Designing a minibinder against a Streptococcus tetratricopeptide repeat protein

Target, a tetratricopeptide repeat protein from Streptococcus: MVAYFSEDQLKLSVNNYEQGFLRFKLKRYDDAIGYLKMSLEQAQKTDDLIAQACAYRGLGETYLAMETQDLAKIHLTTALALFVEAGDDLGAEEVKLLIQE

Starting binder: MTERERRLAAIEAELRETFRPIPEEQARELRAEGLDPADFGIDDGSLSPMLPALARRILREQEAAQ

All structures and binding outcomes here come from computed predictions, not measurements.

1. The starting binder is the first template, the best design so far. Its loop residue F40 grazes target L22, and L54 in helix 2 rests on target F5, V14 and I50. What do F40W and L54F do? Prediction: The rank is about the same, so the template stays. W40 lies against target L22 and L26, and F54 against L10, V14, I50 and A51. Both sites seem to accept larger rings without benefit.

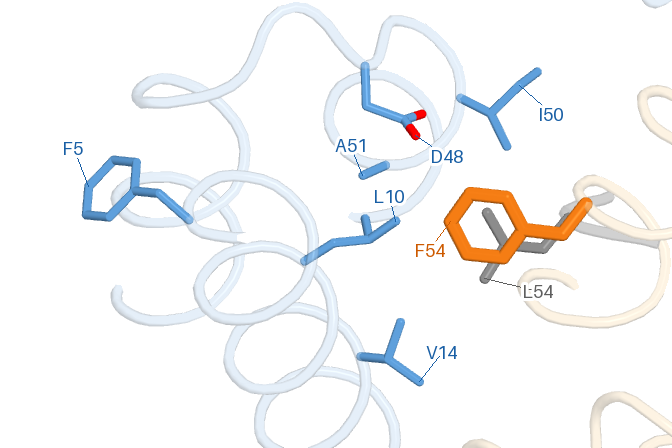
L54F beside target F5, L10, V14, I50 and A51, with the old side chain gray, the new one orange and target residues blue. Throughout, dashed lines are the polar contacts of just the one model drawn; a bond that most other predictions lack is treated as absent in the text.

2. Binder I11 in helix 1 has no stable target contact, and F40 brushes target L22. How does a candidate with I11V and F40Y fare? Prediction: It is roughly level with the template and is not kept. V11 stays clear, while Y40 meets target K25 and L26. That gain may be offset as binder L15 and F19 leave target F5, and F19 also leaves N15.

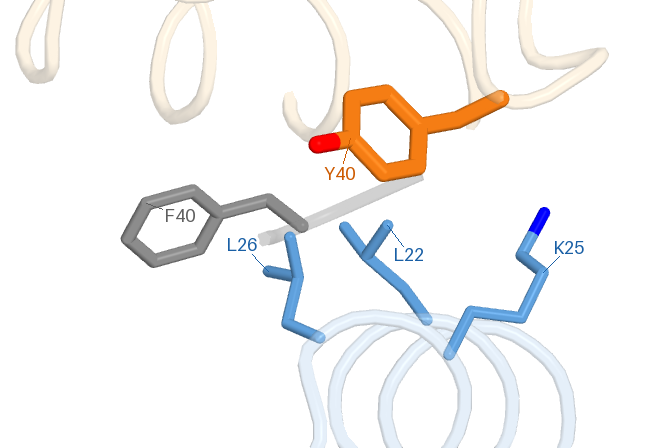
F40Y near target L22, K25 and L26, with the old binder overlaid on the new pose.

3. Binder loop residue D39 has no lasting contact, while A53 in helix 2 lightly touches target I50, C54, F83 and D88. What follows from D39E and A53K? Prediction: The candidate is far inferior by the score. No reliable pose emerges. Lysine may be too long and charged for the mostly nonpolar space around binder position 53, though neither edit is tested alone.

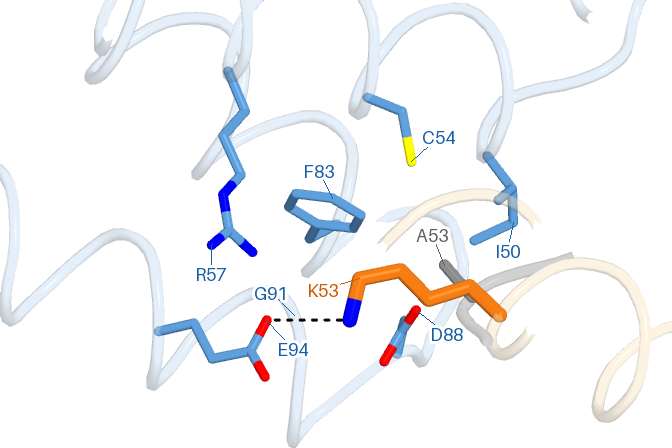
A53K among target I50, C54, F83 and D88.

4. In binder helix 2, M50 nestles among target V14, Y17, A51 and C54, and Q62 grazes target Y4. How do M50H and Q62L compare? Prediction: The modelled interface deteriorates. H50 keeps the same neighbours, L62 has no stable contact, and binder L54 loses target I50. A polar ring probably suits this hydrophobic pocket less than flexible methionine.

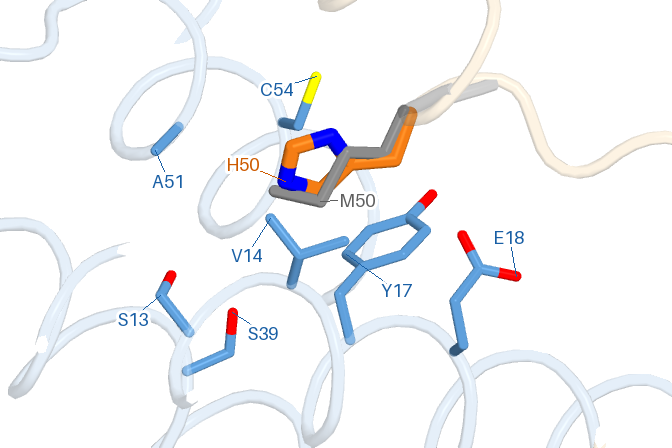
M50H with target V14, Y17, A51 and C54.

5. Binder M50 occupies that pocket, while R57 on the same helix touches target I50 and forms a salt bridge with D48. What about M50Y with R57F? Prediction: This pair underperforms in silico. Y50 keeps the pocket contacts and hydrogen-bonds to target S13, while F57 retains only I50. Binder L30 gains target L22, but helix 1 loses F5 and N15. Tyrosine may be too bulky for the pocket, whatever its new bond offers.

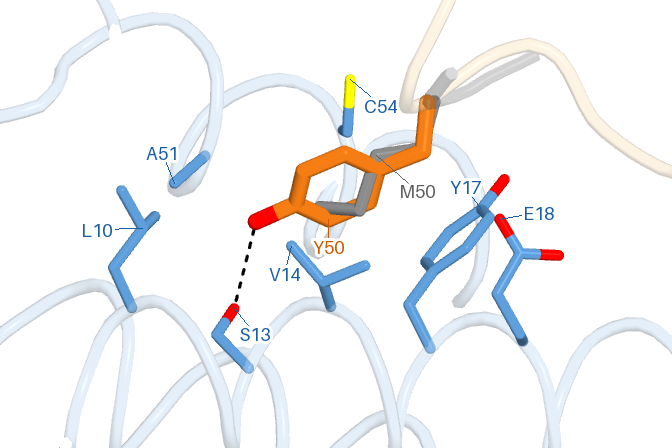
M50Y with target S13, V14, Y17, A51 and C54.

6. Binder loop residue I42 has no regular partner, and Q62 skims target Y4. What is the effect of I42K and Q62Y? Prediction: The rank hardly moves, and the template stands. Neither new residue holds a contact. The pose shifts and binder helix 1 loses target F5 and N15, suggesting those contacts are dispensable.

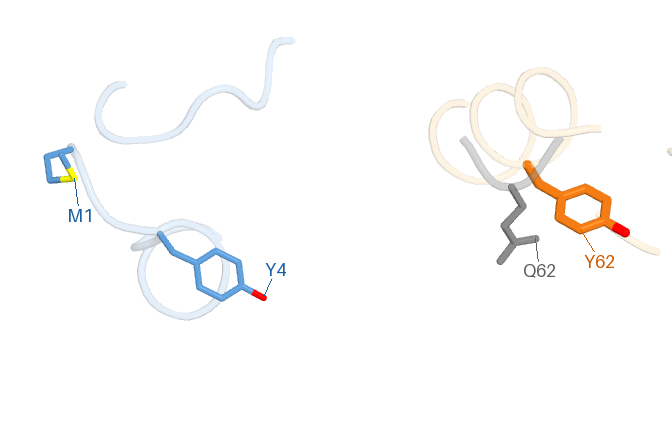
Q62Y with target M1 and Y4.

7. F19 in binder helix 1 covers target F5, K11, V14 and N15, and loop residue S46 just reaches target K25. Where do F19P and S46R rank? Prediction: They rank far worse. The binder cannot be placed with confidence. Proline removes a broad aromatic surface and may disrupt the helix, while arginine could repel target K25.

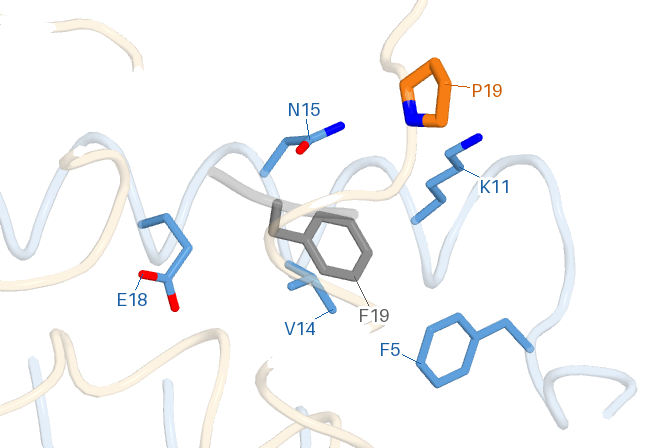
F19P overlaid on the earlier pose, near target F5, K11, V14 and N15.

8. In binder helix 2, R60 leans on target D88 and Q62 brushes target Y4. Do R60K and Q62A change anything? Prediction: The result is a near tie, and the template is retained. K60 hydrogen-bonds to the backbone of target A86, and A62 has no stable contact. One long, positive side chain appears able to replace the other.

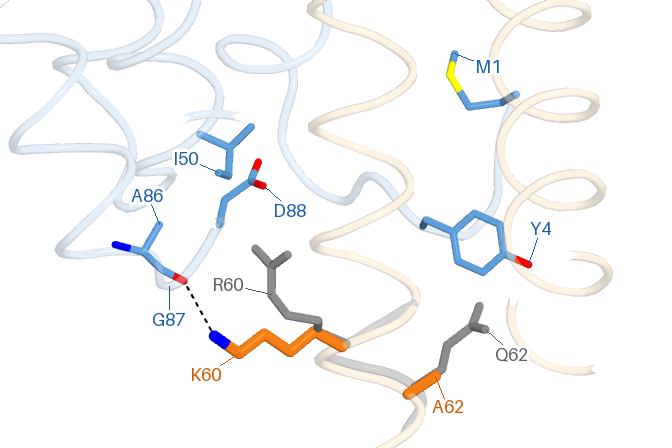
R60K and Q62A with target Y4, A86, G87 and D88.

9. A9 in binder helix 1 has no lasting contact, while binder R57 pairs with target D48 and touches I50. How do A9E and R57Q perform? Prediction: The candidate is superior by the score and becomes the template. Q57 keeps target I50 without the salt bridge, and E9 finds no partner. The bridge seems unnecessary, but the contacts do not explain the gain.

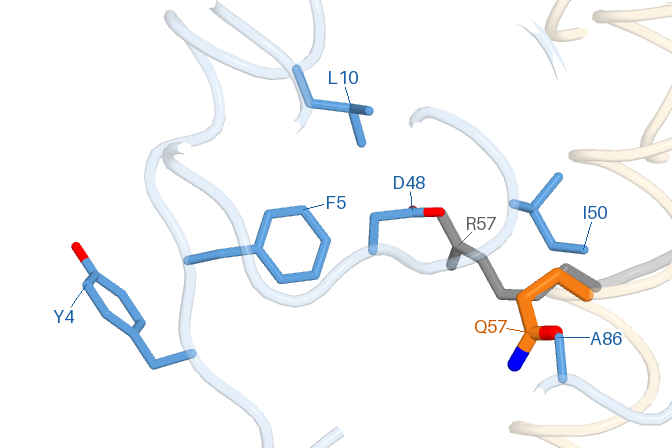
R57Q beside target D48 and I50.

10. Binder S46 grazes target K25, and R56 in helix 2 forms a salt bridge with target D88 while resting on L90. What happens with S46A and R56E? Prediction: The modelled interface deteriorates sharply. No dependable pose remains. The likeliest cause is charge reversal, which would set glutamate against negative target D88, although losing the serine hydroxyl may contribute.

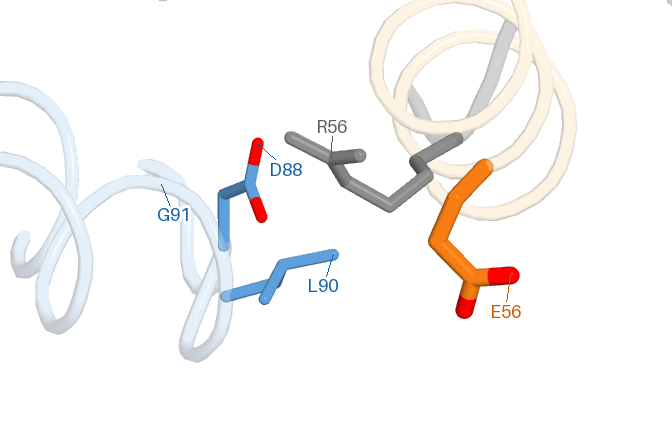
R56E overlaid on the earlier pose, near target D88, L90 and G91.

11. In this template, F40 has no stable contact, and L51 in helix 2 lightly touches target V14 and E18. How do F40S and L51A fare? Prediction: The candidate ranks worse. S40 grazes target L22, and A51 only E18. Binder Q26 and L35 gain target Q19 and L26 respectively, while binder S48 loses Y17. Removing two large hydrophobic side chains may cost support within the binder.

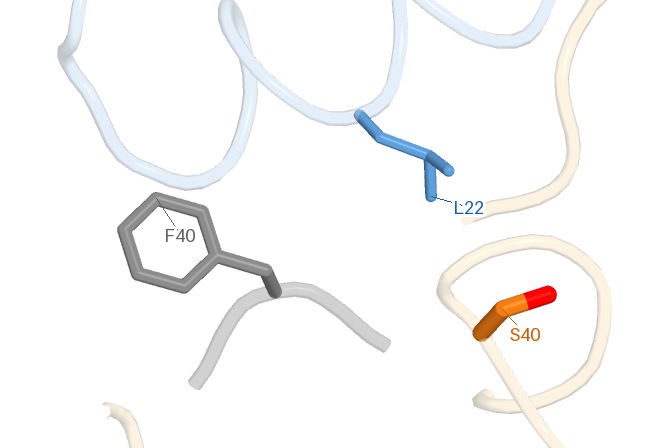
F40S near target L22, with the old binder overlaid on the new pose.

12. Neither E29 in binder helix 1 nor F40 holds a target contact. What comes of E29H and F40L? Prediction: They are inferior by the score. H29 stays unengaged, binder L40 and L35 reach target L26, and binder L30 meets L22, while S48 again loses target Y17. The added contacts leave the decline unexplained, though the loop may prefer an aromatic residue.

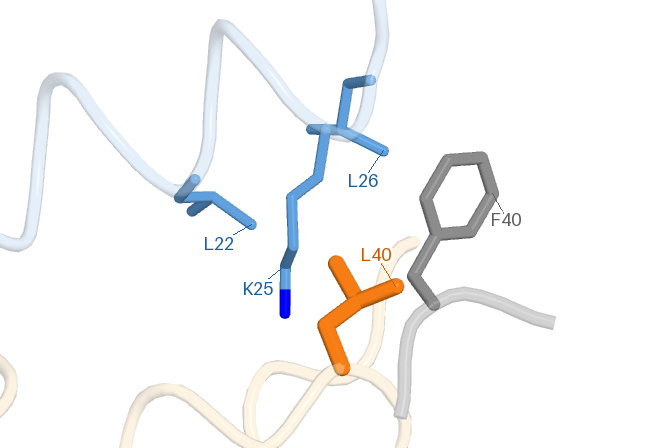
F40L with target L22, K25 and L26.

13. Binder E29 lacks a steady partner, whereas M50 sits among target V14, Y17, A51 and C54. What do E29V and M50N yield? Prediction: The candidate underperforms heavily in silico. Its pose is uncertain. Short, polar asparagine probably leaves the hydrophobic pocket underfilled, in keeping with the declines seen with histidine and tyrosine.

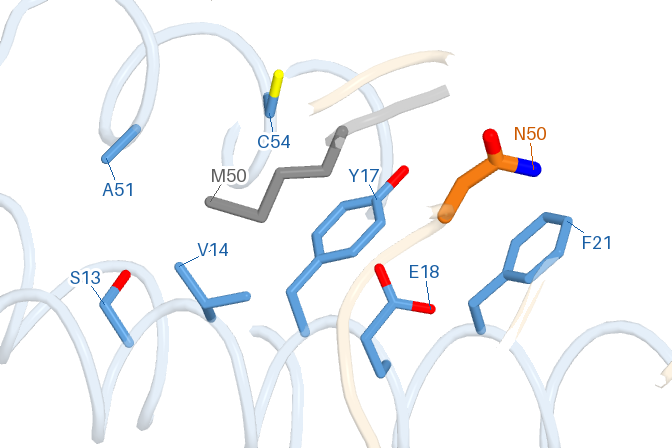
M50N overlaid on the earlier pose, among target V14, Y17, A51 and C54.

14. Binder F19 now lies on target K11 and V14, and Q57 on target I50. How do F19Y and Q57L rank? Prediction: They rank worse than the template. Both keep their contacts and Y19 adds target L10, but binder S48 loses Y17. The added hydroxyl may fit poorly, or a polar residue may be preferable near target D48.

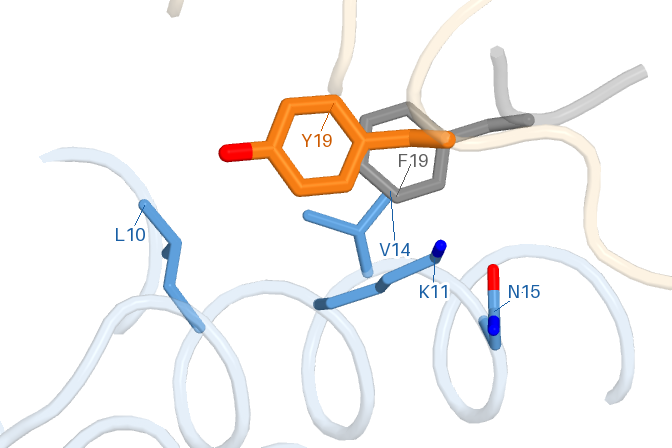
F19Y with target L10, K11, V14 and N15.

15. Binder L51 skims target V14 and E18, and R56 engages target D88 and L90. What results from L51N and R56D? Prediction: By the score, this candidate is greatly inferior. No trustworthy pose is found. As with glutamate, an acid at binder position 56 probably repels target D88, and asparagine may also destabilize helix 2.

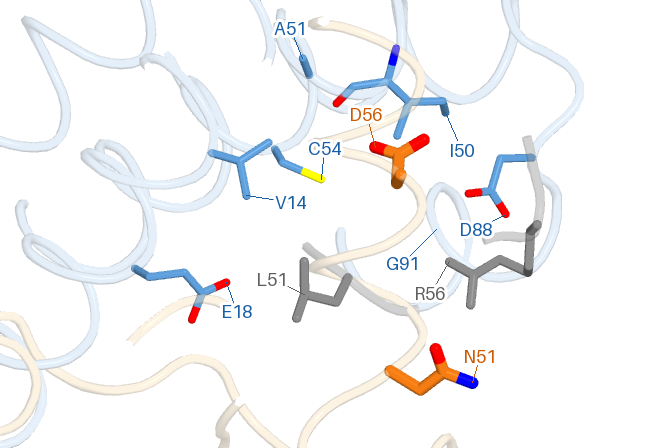
R56D and L51N overlaid on the earlier pose, with target V14, E18 and D88.

16. Neither M1 at the binder's tip nor P23 in helix 1 has a stable target contact. What do M1P and P23F bring? Prediction: The modelled interface improves greatly, and both edits enter the template. P1 stays free, while F23 rests against target E18. Binder I22 gains target N15 and Q19, and Q26 hydrogen-bonds to the backbone of target E18. Replacing proline plausibly lets helix 1 settle along the target, though that edit is not isolated.

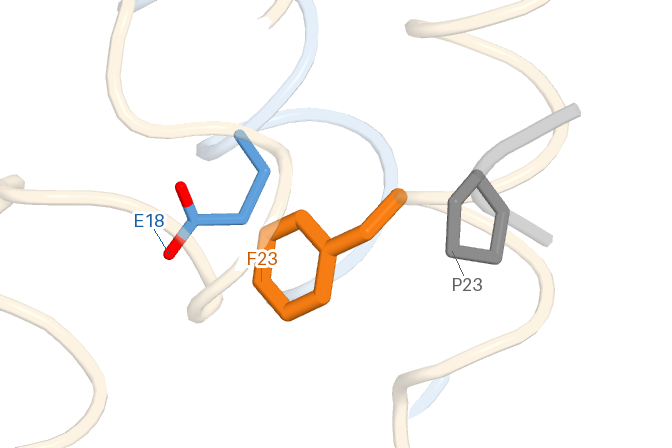
P23F beside target E18, with the old binder overlaid on the new pose.

17. Binder E29 now forms a salt bridge with target R23, and F40 covers target L22, K25 and L26, with a backbone hydrogen bond to K25. How do E29Q and F40A compare? Prediction: The candidate ranks much worse. Q29 hydrogen-bonds to target Q19, and A40 keeps only L26. Binder Q26 loses its hydrogen bonds, and I22 loses target Q19. New contacts, including binder E33 with target R23 and binder I42 with target L22, apparently cannot make up for the lost ring and charge.

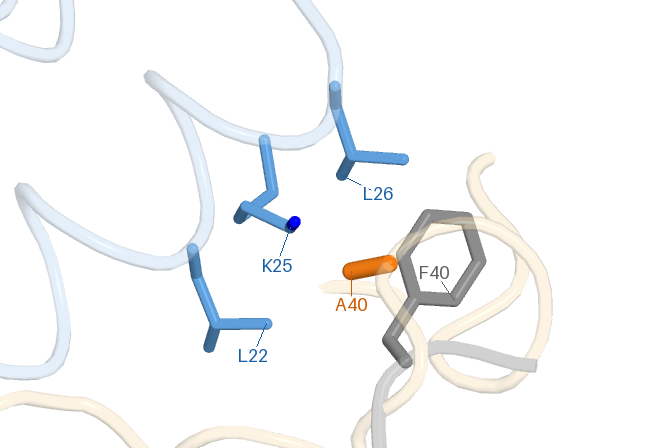
F40A with target L22, K25 and L26.

The best design overall is candidate 16, which carries A9E, R57Q, M1P and P23F and far outperforms the start in silico: PTERERRLEAIEAELRETFRPIFEEQARELRAEGLDPADFGIDDGSLSPMLPALARQILREQEAAQ

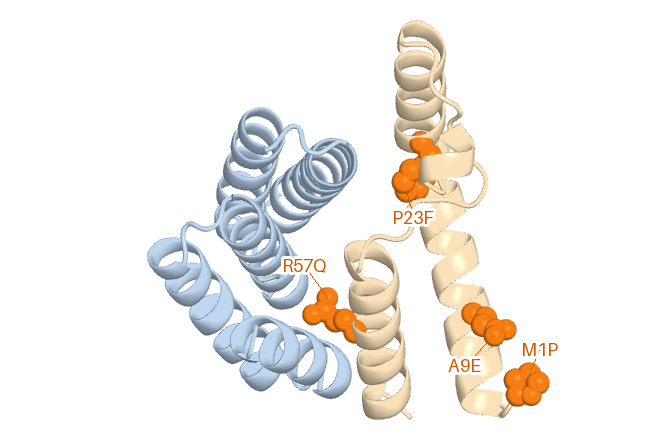
The final complex, with the target pale blue, the binder pale orange and side chains that differ from the start as orange spheres.

The predictions favor flexible, nonpolar methionine at binder position 50, among target V14, Y17, A51 and C54, with P49 alongside on target Y17, F21 and R57. They also favor a positive side chain at 56, facing target D88. Glutamine suits 57, hydrogen-bonding to target D48 in the final model, and 60 accepts arginine or lysine.

Elsewhere, the favored binder places F19 on target K11 and V14, F23 on E18, and an aromatic residue at 40 over L22, K25 and L26. Polar links surround these: binder S46 and S48 with target E18, Q26 with target E18 and Q19, and E29 and E33 with target R23 and R28 respectively.

Because edits come in pairs, single-position preferences are inferences. With that caution, the predictions argue against acids at binder position 56, polar or aromatic replacements at 50, lysine at 53, proline at 19 or 23, and smaller, nonaromatic residues at 40.